The target is the energy transducer TonB from Hymenobacter, or possibly a single domain of it. TonB proteins help power nutrient uptake across the bacterial outer membrane.

Target sequence: MPVLQGGIVALRCLLYQNNQLGQPESGYPTGIVFVGFIIDTTGLVRDARILRGLHPALNTEALRLANLLNGRFMPARNNNRPVAVSFTLPVHFPALAPAGRKQQKRCASSFTANTR

The starting binder, a nanobody of 126 residues: QVQLVESGGGPVEAGGSLRLSCAASGRTFDDYAIAWFRQAPGKEREFLSVLRWRFGPTSIADSVKGRFTMSRDPAKITVYLQMNGLKPEDTAVYYCAAIEPPFGFVNLSPSGYDDWGQGTQVTVSS

Structure prediction before any mutation:
Amino acid sequence: MPVLQGGIVALRCLLYQNNQLGQPESGYPTGIVFVGFIIDTTGLVRDARILRGLHPALNTEALRLANLLNGRFMPARNNNRPVAVSFTLPVHFPALAPAGRKQQKRCASSFTANTR
Amino acid sequence: QVQLVESGGGPVEAGGSLRLSCAASGRTFDDYAIAWFRQAPGKEREFLSVLRWRFGPTSIADSVKGRFTMSRDPAKITVYLQMNGLKPEDTAVYYCAAIEPPFGFVNLSPSGYDDWGQGTQVTVSS
């Protein structure tokens, strides 16, 4: 499996903190946009596209969020050799807050210095 | 376990088209990924395309992008590979393979798949 720098917690933080249309007052439909992409043998994100959309503006935001993951993966390995994988990313609208105050505080600390 | 049967191969002239089928049986497919690979003589199996049953086609290899299209028929529990503009270099045995991917990650190498069909030969003449 590919390794995201900071694990699943970092993924959730990145999506929550950077979702520009993730607030309940946005006036857009609610639900999940599914974005498909490849994590290549060097760990780069390639070929991001909408697999299941919700609304054009939300789809555009979901693609932007997926591309923010570029450069944050170590490649998956098979027998210690890098391999490409396909991944399906769920992007929630409104954005899912990380559970608990400790996780929310860790998100702020982890991403304010390095978030793109 | 999923049982897979490829069909639709055969001889075809360069520039022609074929549609391959991969019929699946045994288990429900809700969380499965199904992929097409091919193996030319003397070469390793090459990834072509993958489909997530729940979402449809998700990825296609650059070498065949624009010429090959993957699709599915949920009623028949079958995936297809539409191959257009065939070239002699496309001559190979074509395989479908299936996996229930952990955490939504689908390996694009042959080692990532548990179940394989027996293959169907495609021969493109010039």

The site is largely a surface of β-strands. Its residues include Val85 to Thr88 on one strand and Phe34, Ile38, Ile39, Arg49, Leu51 and Arg52 on others, with loops supplying Met1, Pro2, Asn78, Val83 and Ala84. The nanobody's CDR3 loop pairs with the target backbone from Ala84 to Thr88, while CDR2 lies against Arg49 to Arg52. Numbering is sequential along each chain and follows no antibody scheme.

All structures and effects on binding here are computed, and are best read as plausible estimates rather than measurements. Each mutant is made from, and compared with, the best nanobody so far, called the incumbent.

Pro102→Phe alters a CDR3 residue with no steady hold on the target. The mutant is predicted to bind better and becomes the incumbent. The new ring packs on the target's Met1, and the gain probably comes from covering nonpolar surface that proline leaves unused.

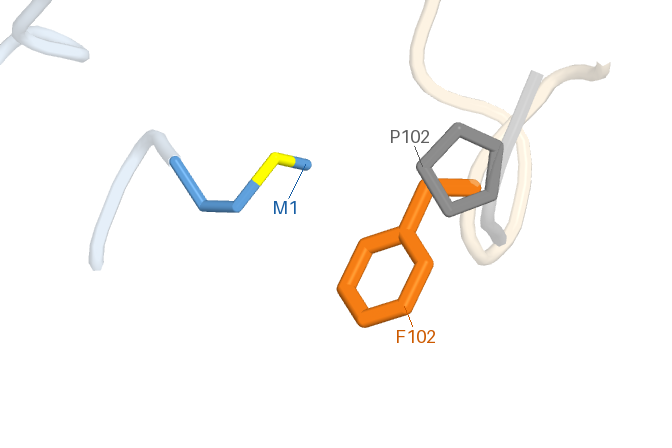
Pro102→Phe beside the target's Met1, with the old side chain gray, the new one orange and target residues blue. These views use one predicted model apiece and draw its polar contacts as dashes; the text counts only contacts that most of the models share.

Gly104 in CDR3 makes a backbone-to-backbone hydrogen bond with the target's Thr88. With Gly104→Asn the modelled interface improves, and the mutation is kept. Asparagine retains that bond, packs on Phe87 and Thr88, and adds a hydrogen bond to the Thr88 backbone. A small amide seems well suited to reinforcing the pairing of the two chains.

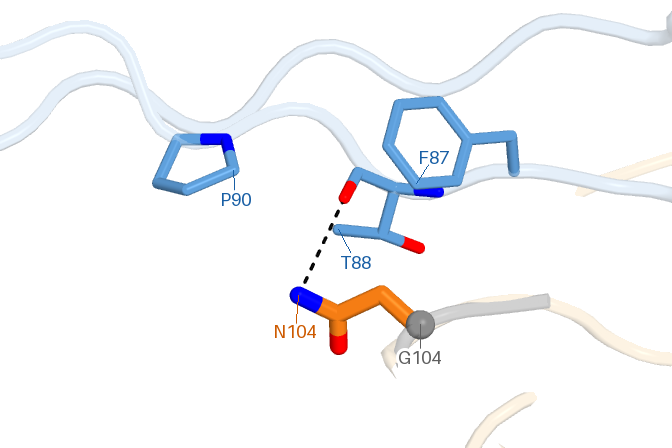
Gly104→Asn with the target's Phe87, Thr88 and Pro90.

Asn104→Leu replaces that amide, while Leu108→Tyr replaces a CDR3 residue that packs on the target's Ile38, Ala84 and Val85 and bonds to Ala84 through its backbone. The mutant ranks far lower, and no reliable complex emerges. Leucine has no side-chain hydrogen bond to offer and tyrosine may be too bulky, but their effects cannot be separated.

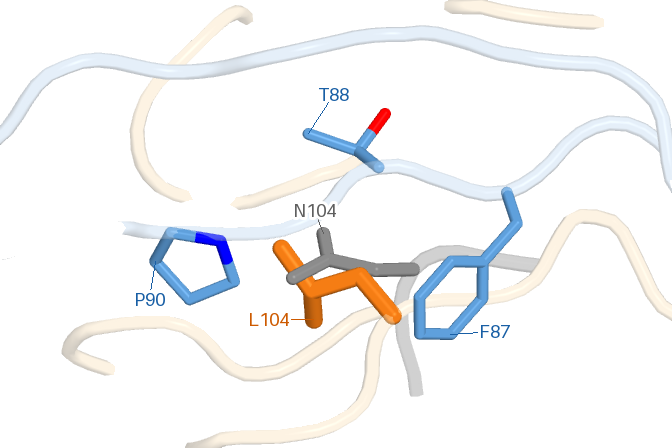
Asn104→Leu with the target's Phe87, Thr88 and Pro90.

In CDR2, Arg52→Lys is combined with Ser59→Leu. In the incumbent, the binder's Arg52 hydrogen-bonds to the target's Thr88, and Ser59 rests on Ile38 and hydrogen-bonds to Ser86. Predicted binding is far worse, with no trustworthy placement of the nanobody. The shorter reach of lysine or the exchange of a hydroxyl for a larger, greasy group could be responsible.

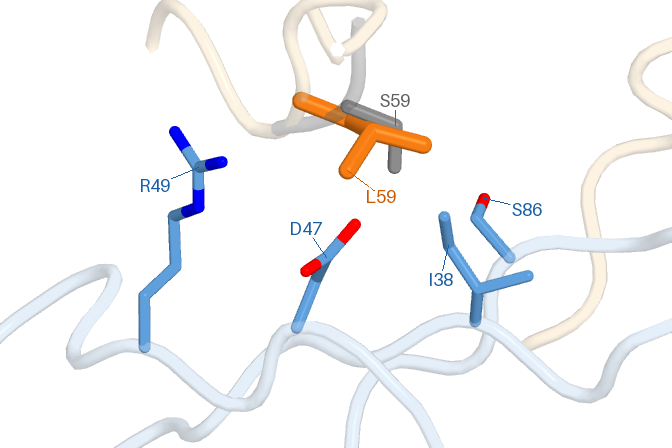
Ser59→Leu amid the target's Ile38, Asp47, Arg49 and Ser86.

Phe102→Leu exchanges the ring lying on the target's Met1 for an aliphatic group. The ranking is about the same, and the incumbent stays. Leucine also packs on Met1, suggesting that this contact needs hydrophobic bulk but not aromaticity.

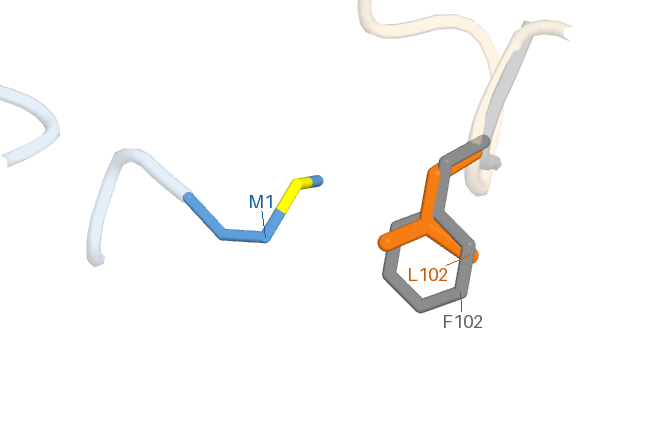
Phe102→Leu next to the target's Met1.

Asn107→Ser shortens a CDR3 side chain that only grazes the target's Val83, Ala84 and Val85. The modelled interface is essentially unchanged, so the mutation is not adopted. Serine still brushes Ala84 and Val85, and the amide apparently contributes little.

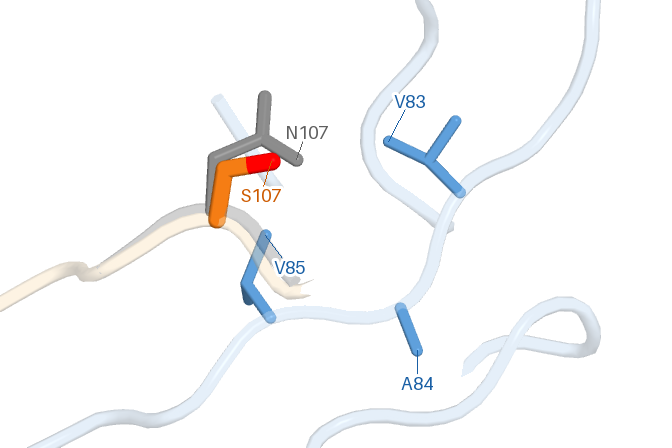
Asn107→Ser near the target's Val83, Ala84 and Val85.

Thr58→Trp, Phe105→Ile and Leu108→Pro come together. Thr58 in CDR2 packs on the target's Leu51 and makes a backbone hydrogen bond to Arg49. Phe105 in CDR3 sits among Met1, Pro2, Ile39 and Phe87, and Leu108 pairs with Ala84. The modelled interface deteriorates sharply, leaving no dependable binding geometry. Proline lacks the backbone NH used in strand pairing, isoleucine may underfill the space of the ring, and tryptophan may crowd its neighbours. Any of these might suffice.

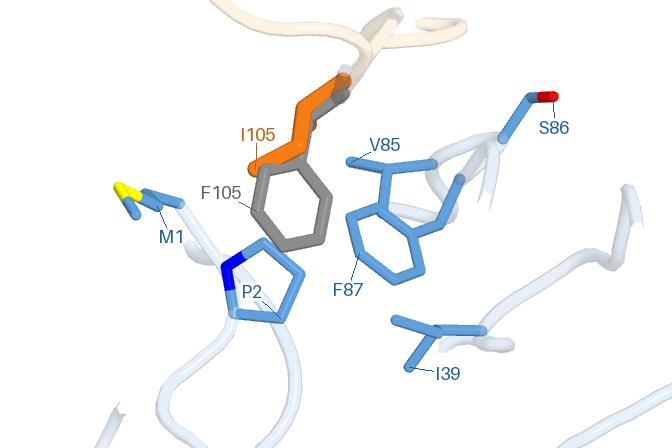
Phe105→Ile laid onto the earlier design's pose, with the target's Met1, Pro2, Ile39 and Val85 to Phe87.

Phe55→Tyr adds a hydroxyl to a CDR2 ring packed on the target's Phe34, Leu51, Arg52 and Thr88. Alongside it, Val106→Gly strips the side chain from a CDR3 residue whose backbone pairs with Ser86. This mutant is predicted to bind far worse, and its position on the target is uncertain. Glycine may loosen the paired strand, or the hydroxyl may be buried without a partner.

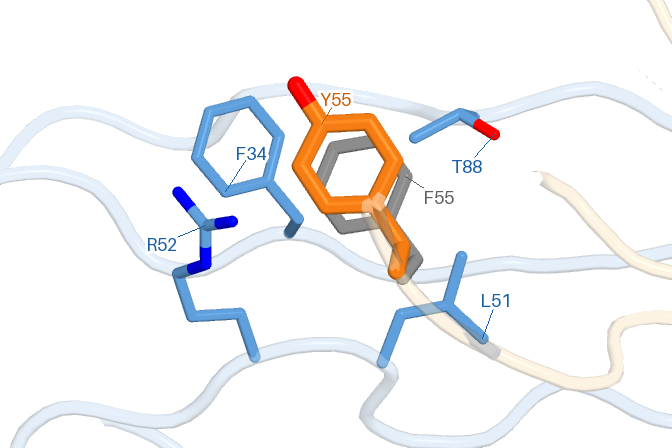
Phe55→Tyr laid onto the earlier design's pose, with the target's Phe34, Leu51, Arg52 and Thr88.

Arg52→Ser removes the long binder side chain that hydrogen-bonds to the target's Thr88. The mutant ranks lower and is set aside. Serine makes no lasting contact, and the bond from the binder's Ser59 to the target's Ser86 also disappears. Arginine probably supplies the reach needed here and may steady the surrounding loop.

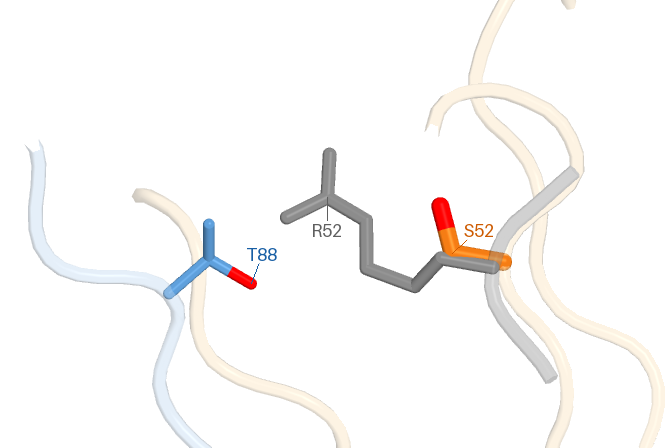
The binder's Arg52→Ser with the target's Thr88.

Leu108→Met changes only the residue seated on the target's Ile38, Ala84 and Val85. The modelled interface deteriorates, and leucine is retained. Methionine keeps those contacts and the backbone bond to Ala84, and even reaches Ser86, so the contacts do not explain the loss. The branched, less flexible leucine may simply fit better.

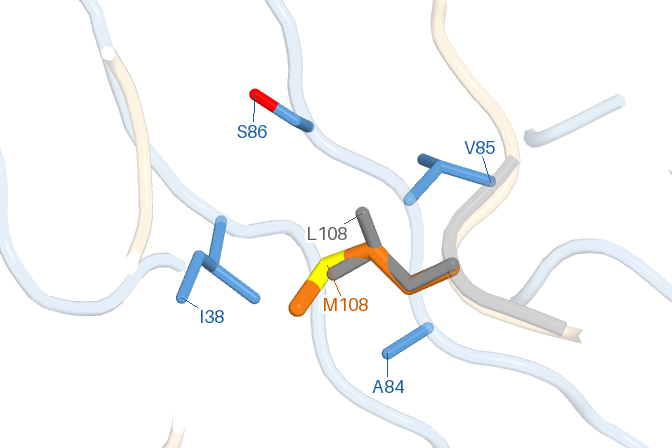
Leu108→Met among the target's Ile38, Ala84, Val85 and Ser86.

Arg54→Leu is paired with Asn107→Phe. Arg54 in CDR2 makes a backbone hydrogen bond to the target's Arg52, bringing like charges close, while Asn107 skims Val83 to Val85. The pair is predicted to bind worse and is dropped. Leu54 keeps the backbone bond without the charge, and Phe107 packs on Val83 and Val85. Both look favorable on paper, and the contacts reveal neither the cause nor which mutation is at fault.

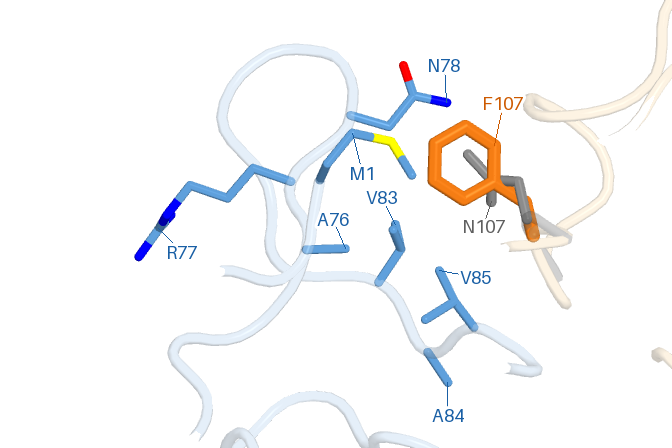
Asn107→Phe with the target's Met1, Ala76 to Asn78 and Val83 to Val85.

Thr58→Leu, at the residue touching the target's Arg49 and Leu51, is combined with Asn107→Ser at the lightly engaged CDR3 position. The mutant ranks higher and becomes the incumbent. Leu58 keeps the backbone bond to Arg49 and packs on Leu51, and Ser107 brushes Ala84 and Val85. Since Ser107 alone makes little difference, the likely source is leucine's better hydrophobic match to Leu51. The gain comes despite the loss of the bond from the binder's Ser59 to Ser86 and of the salt bridge from framework Lys65 to the target's Asp47. A close approach between the binder's Asp62 and the like-charged Asp47 also disappears.

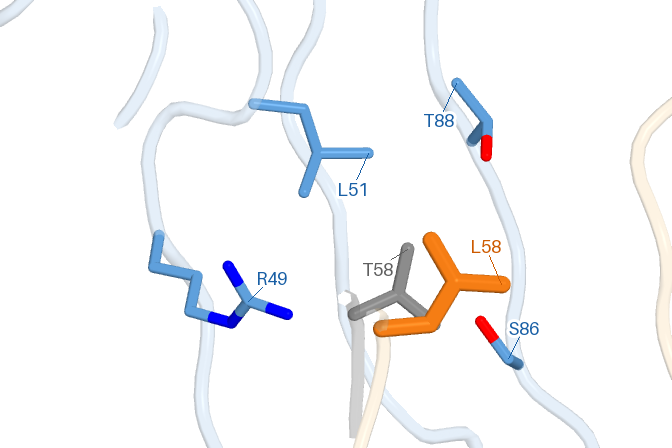
Thr58→Leu with the target's Arg49, Leu51, Ser86 and Thr88.

Pro57→Leu, Phe103→Met and Asp114→Ser are introduced together. Pro57 in CDR2 bonds through its backbone to the target's Arg49. In CDR3, Phe103 now makes only glancing contact with Phe87, and Asp114 has no steady partner. The modelled interface improves, and all three are carried forward. Contacts at these positions stay the same, but the neighbouring Leu58 now also packs on the target's Ser86. CDR2 may be settling more closely, although no single mutation can be credited.

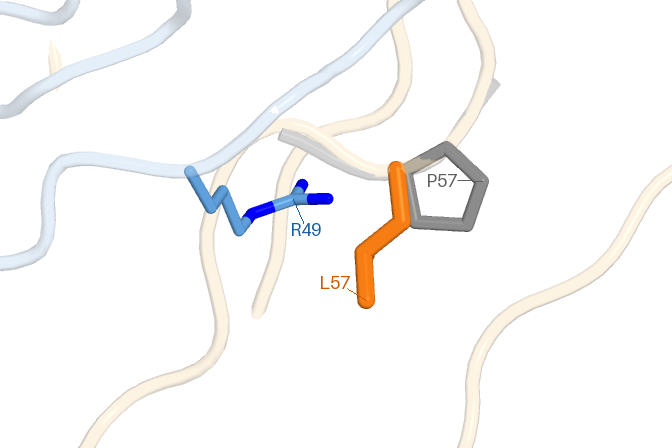
Pro57→Leu beside the target's Arg49.

Leu58→Lys puts a charge on the residue packed against the target's Leu51 and Ser86, and Asn104→Val removes the amide at Phe87 and Thr88. The mutant falls far below the incumbent, without a credible docked arrangement. Lysine near the target's Arg49 may be unfavorable, and valine cannot hydrogen-bond through its side chain. Either or both could account for the fall.

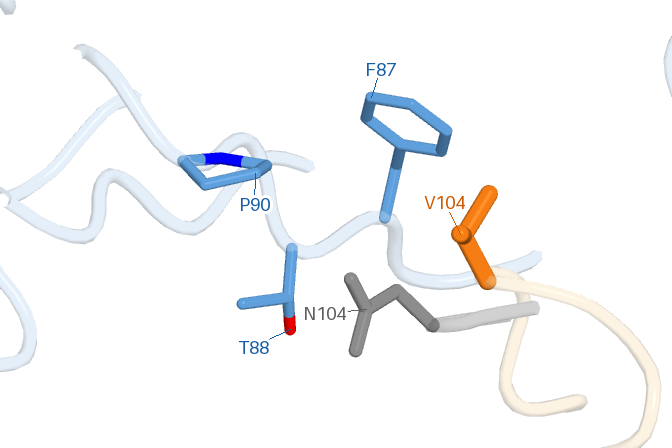
Asn104→Val with the target's Phe87, Thr88 and Pro90.

Leu57→Ile shifts the branch point of a residue that meets the target's Arg49 through its backbone. Predicted binding hardly moves, and Leu57 stays. Isoleucine preserves the hydrogen bond, as expected for a contact made by the main chain.

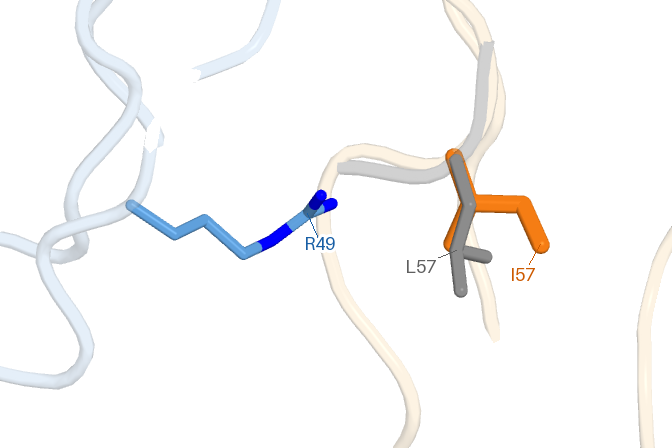
Leu57→Ile beside the target's Arg49.

Leu58→Ala, Phe102→Asn and Leu108→Val each shrink a packing residue. Leu58 lies on the target's Leu51 and Ser86, Phe102 on Met1, and Leu108 on Ile38 and Ala84 to Ser86. The mutant is predicted to bind far worse, and no convincing complex forms. Withdrawing nonpolar surface across both loops is the likely cause, though the share of each mutation is unknown.

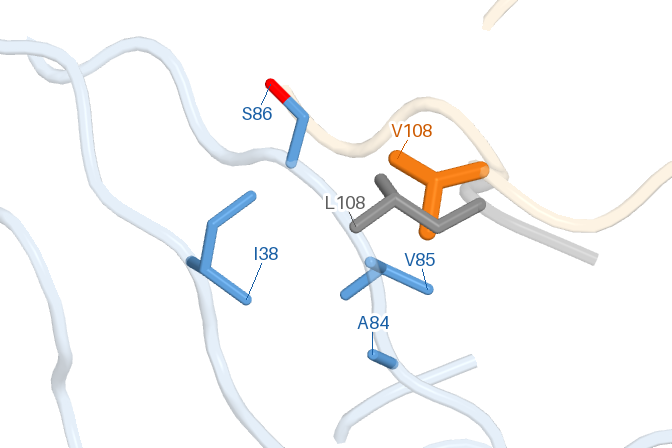
Leu108→Val among the target's Ile38, Ala84, Val85 and Ser86.

Phe55→Met replaces the ring on the target's Phe34, Leu51, Arg52 and Thr88, while Ser107→Pro alters the light contact with Ala84 and Val85. The mutant ranks about level with the incumbent, which is retained. Met55 packs on the same residues except Arg52, and Pro107 remains a marginal contact. Elsewhere, Leu108 loses touch with Ser86, and the binder's Arg54 no longer lies close to the charge of the target's Arg52. Both substitutions seem tolerated, unless opposing effects cancel.

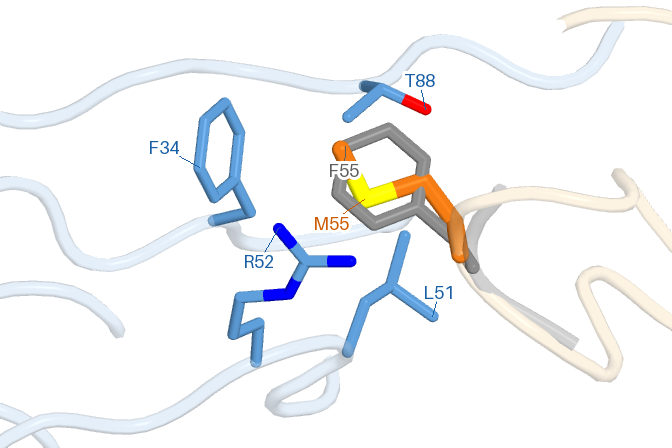
Phe55→Met with the target's Phe34, Leu51, Arg52 and Thr88.

The best design overall carries Pro57→Leu, Thr58→Leu, Pro102→Phe, Phe103→Met, Gly104→Asn, Asn107→Ser and Asp114→Ser. It ranks far higher than the starting nanobody, and its interface is predicted with confidence.

Its sequence: QVQLVESGGGPVEAGGSLRLSCAASGRTFDDYAIAWFRQAPGKEREFLSVLRWRFGLLSIADSVKGRFTMSRDPAKITVYLQMNGLKPEDTAVYYCAAIEPFMNFVSLSPSGYSDWGQGTQVTVSS

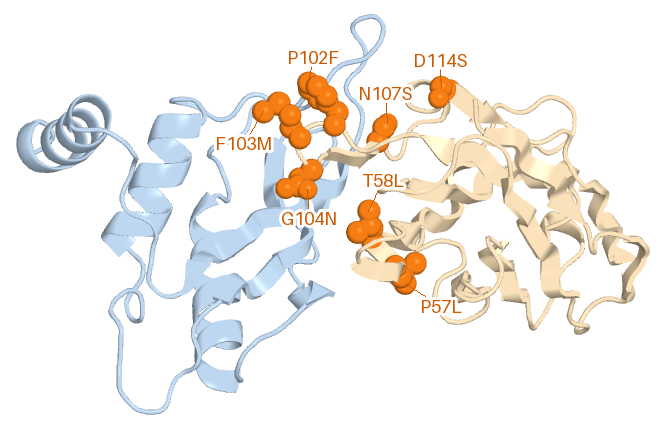
The whole final complex, with the target pale blue, the binder pale orange and the side chains that differ from the start as orange spheres.

The predictions favor a binder that pairs with the target's backbone and packs nonpolar side chains around that pairing. In CDR3, positions 104, 106 and 108 bond to the target's Thr88, Ser86 and Ala84. Asparagine is favored at 104 for its added hydrogen bond, and leucine is preferred to methionine at 108. Position 102 wants a hydrophobic group on the target's Met1, either phenylalanine or leucine. Phe105 lies on Met1, Pro2, Val85 and Phe87, though its value is not tested alone. At the margin, the binder's Ser109 touches Val83 and Ser111 bonds to Asn78.

In CDR2, the predictions favor arginine at 52 to reach the target's Thr88, phenylalanine or perhaps methionine at 55 against Phe34 and Leu51, and leucine at 58 against Leu51. Positions 54 and 57 bond through their backbones, and 57 accepts leucine or isoleucine. Position 107 tolerates small residues.

The models argue against shortening the binder's Arg52 to serine or shrinking several hydrophobic contacts at once. Nonpolar replacements for Asn104, a charge at 58, and glycine at 106 or proline at 108 also call for caution, although each appears only alongside other mutations. Extra contacts alone do not guarantee better predicted binding.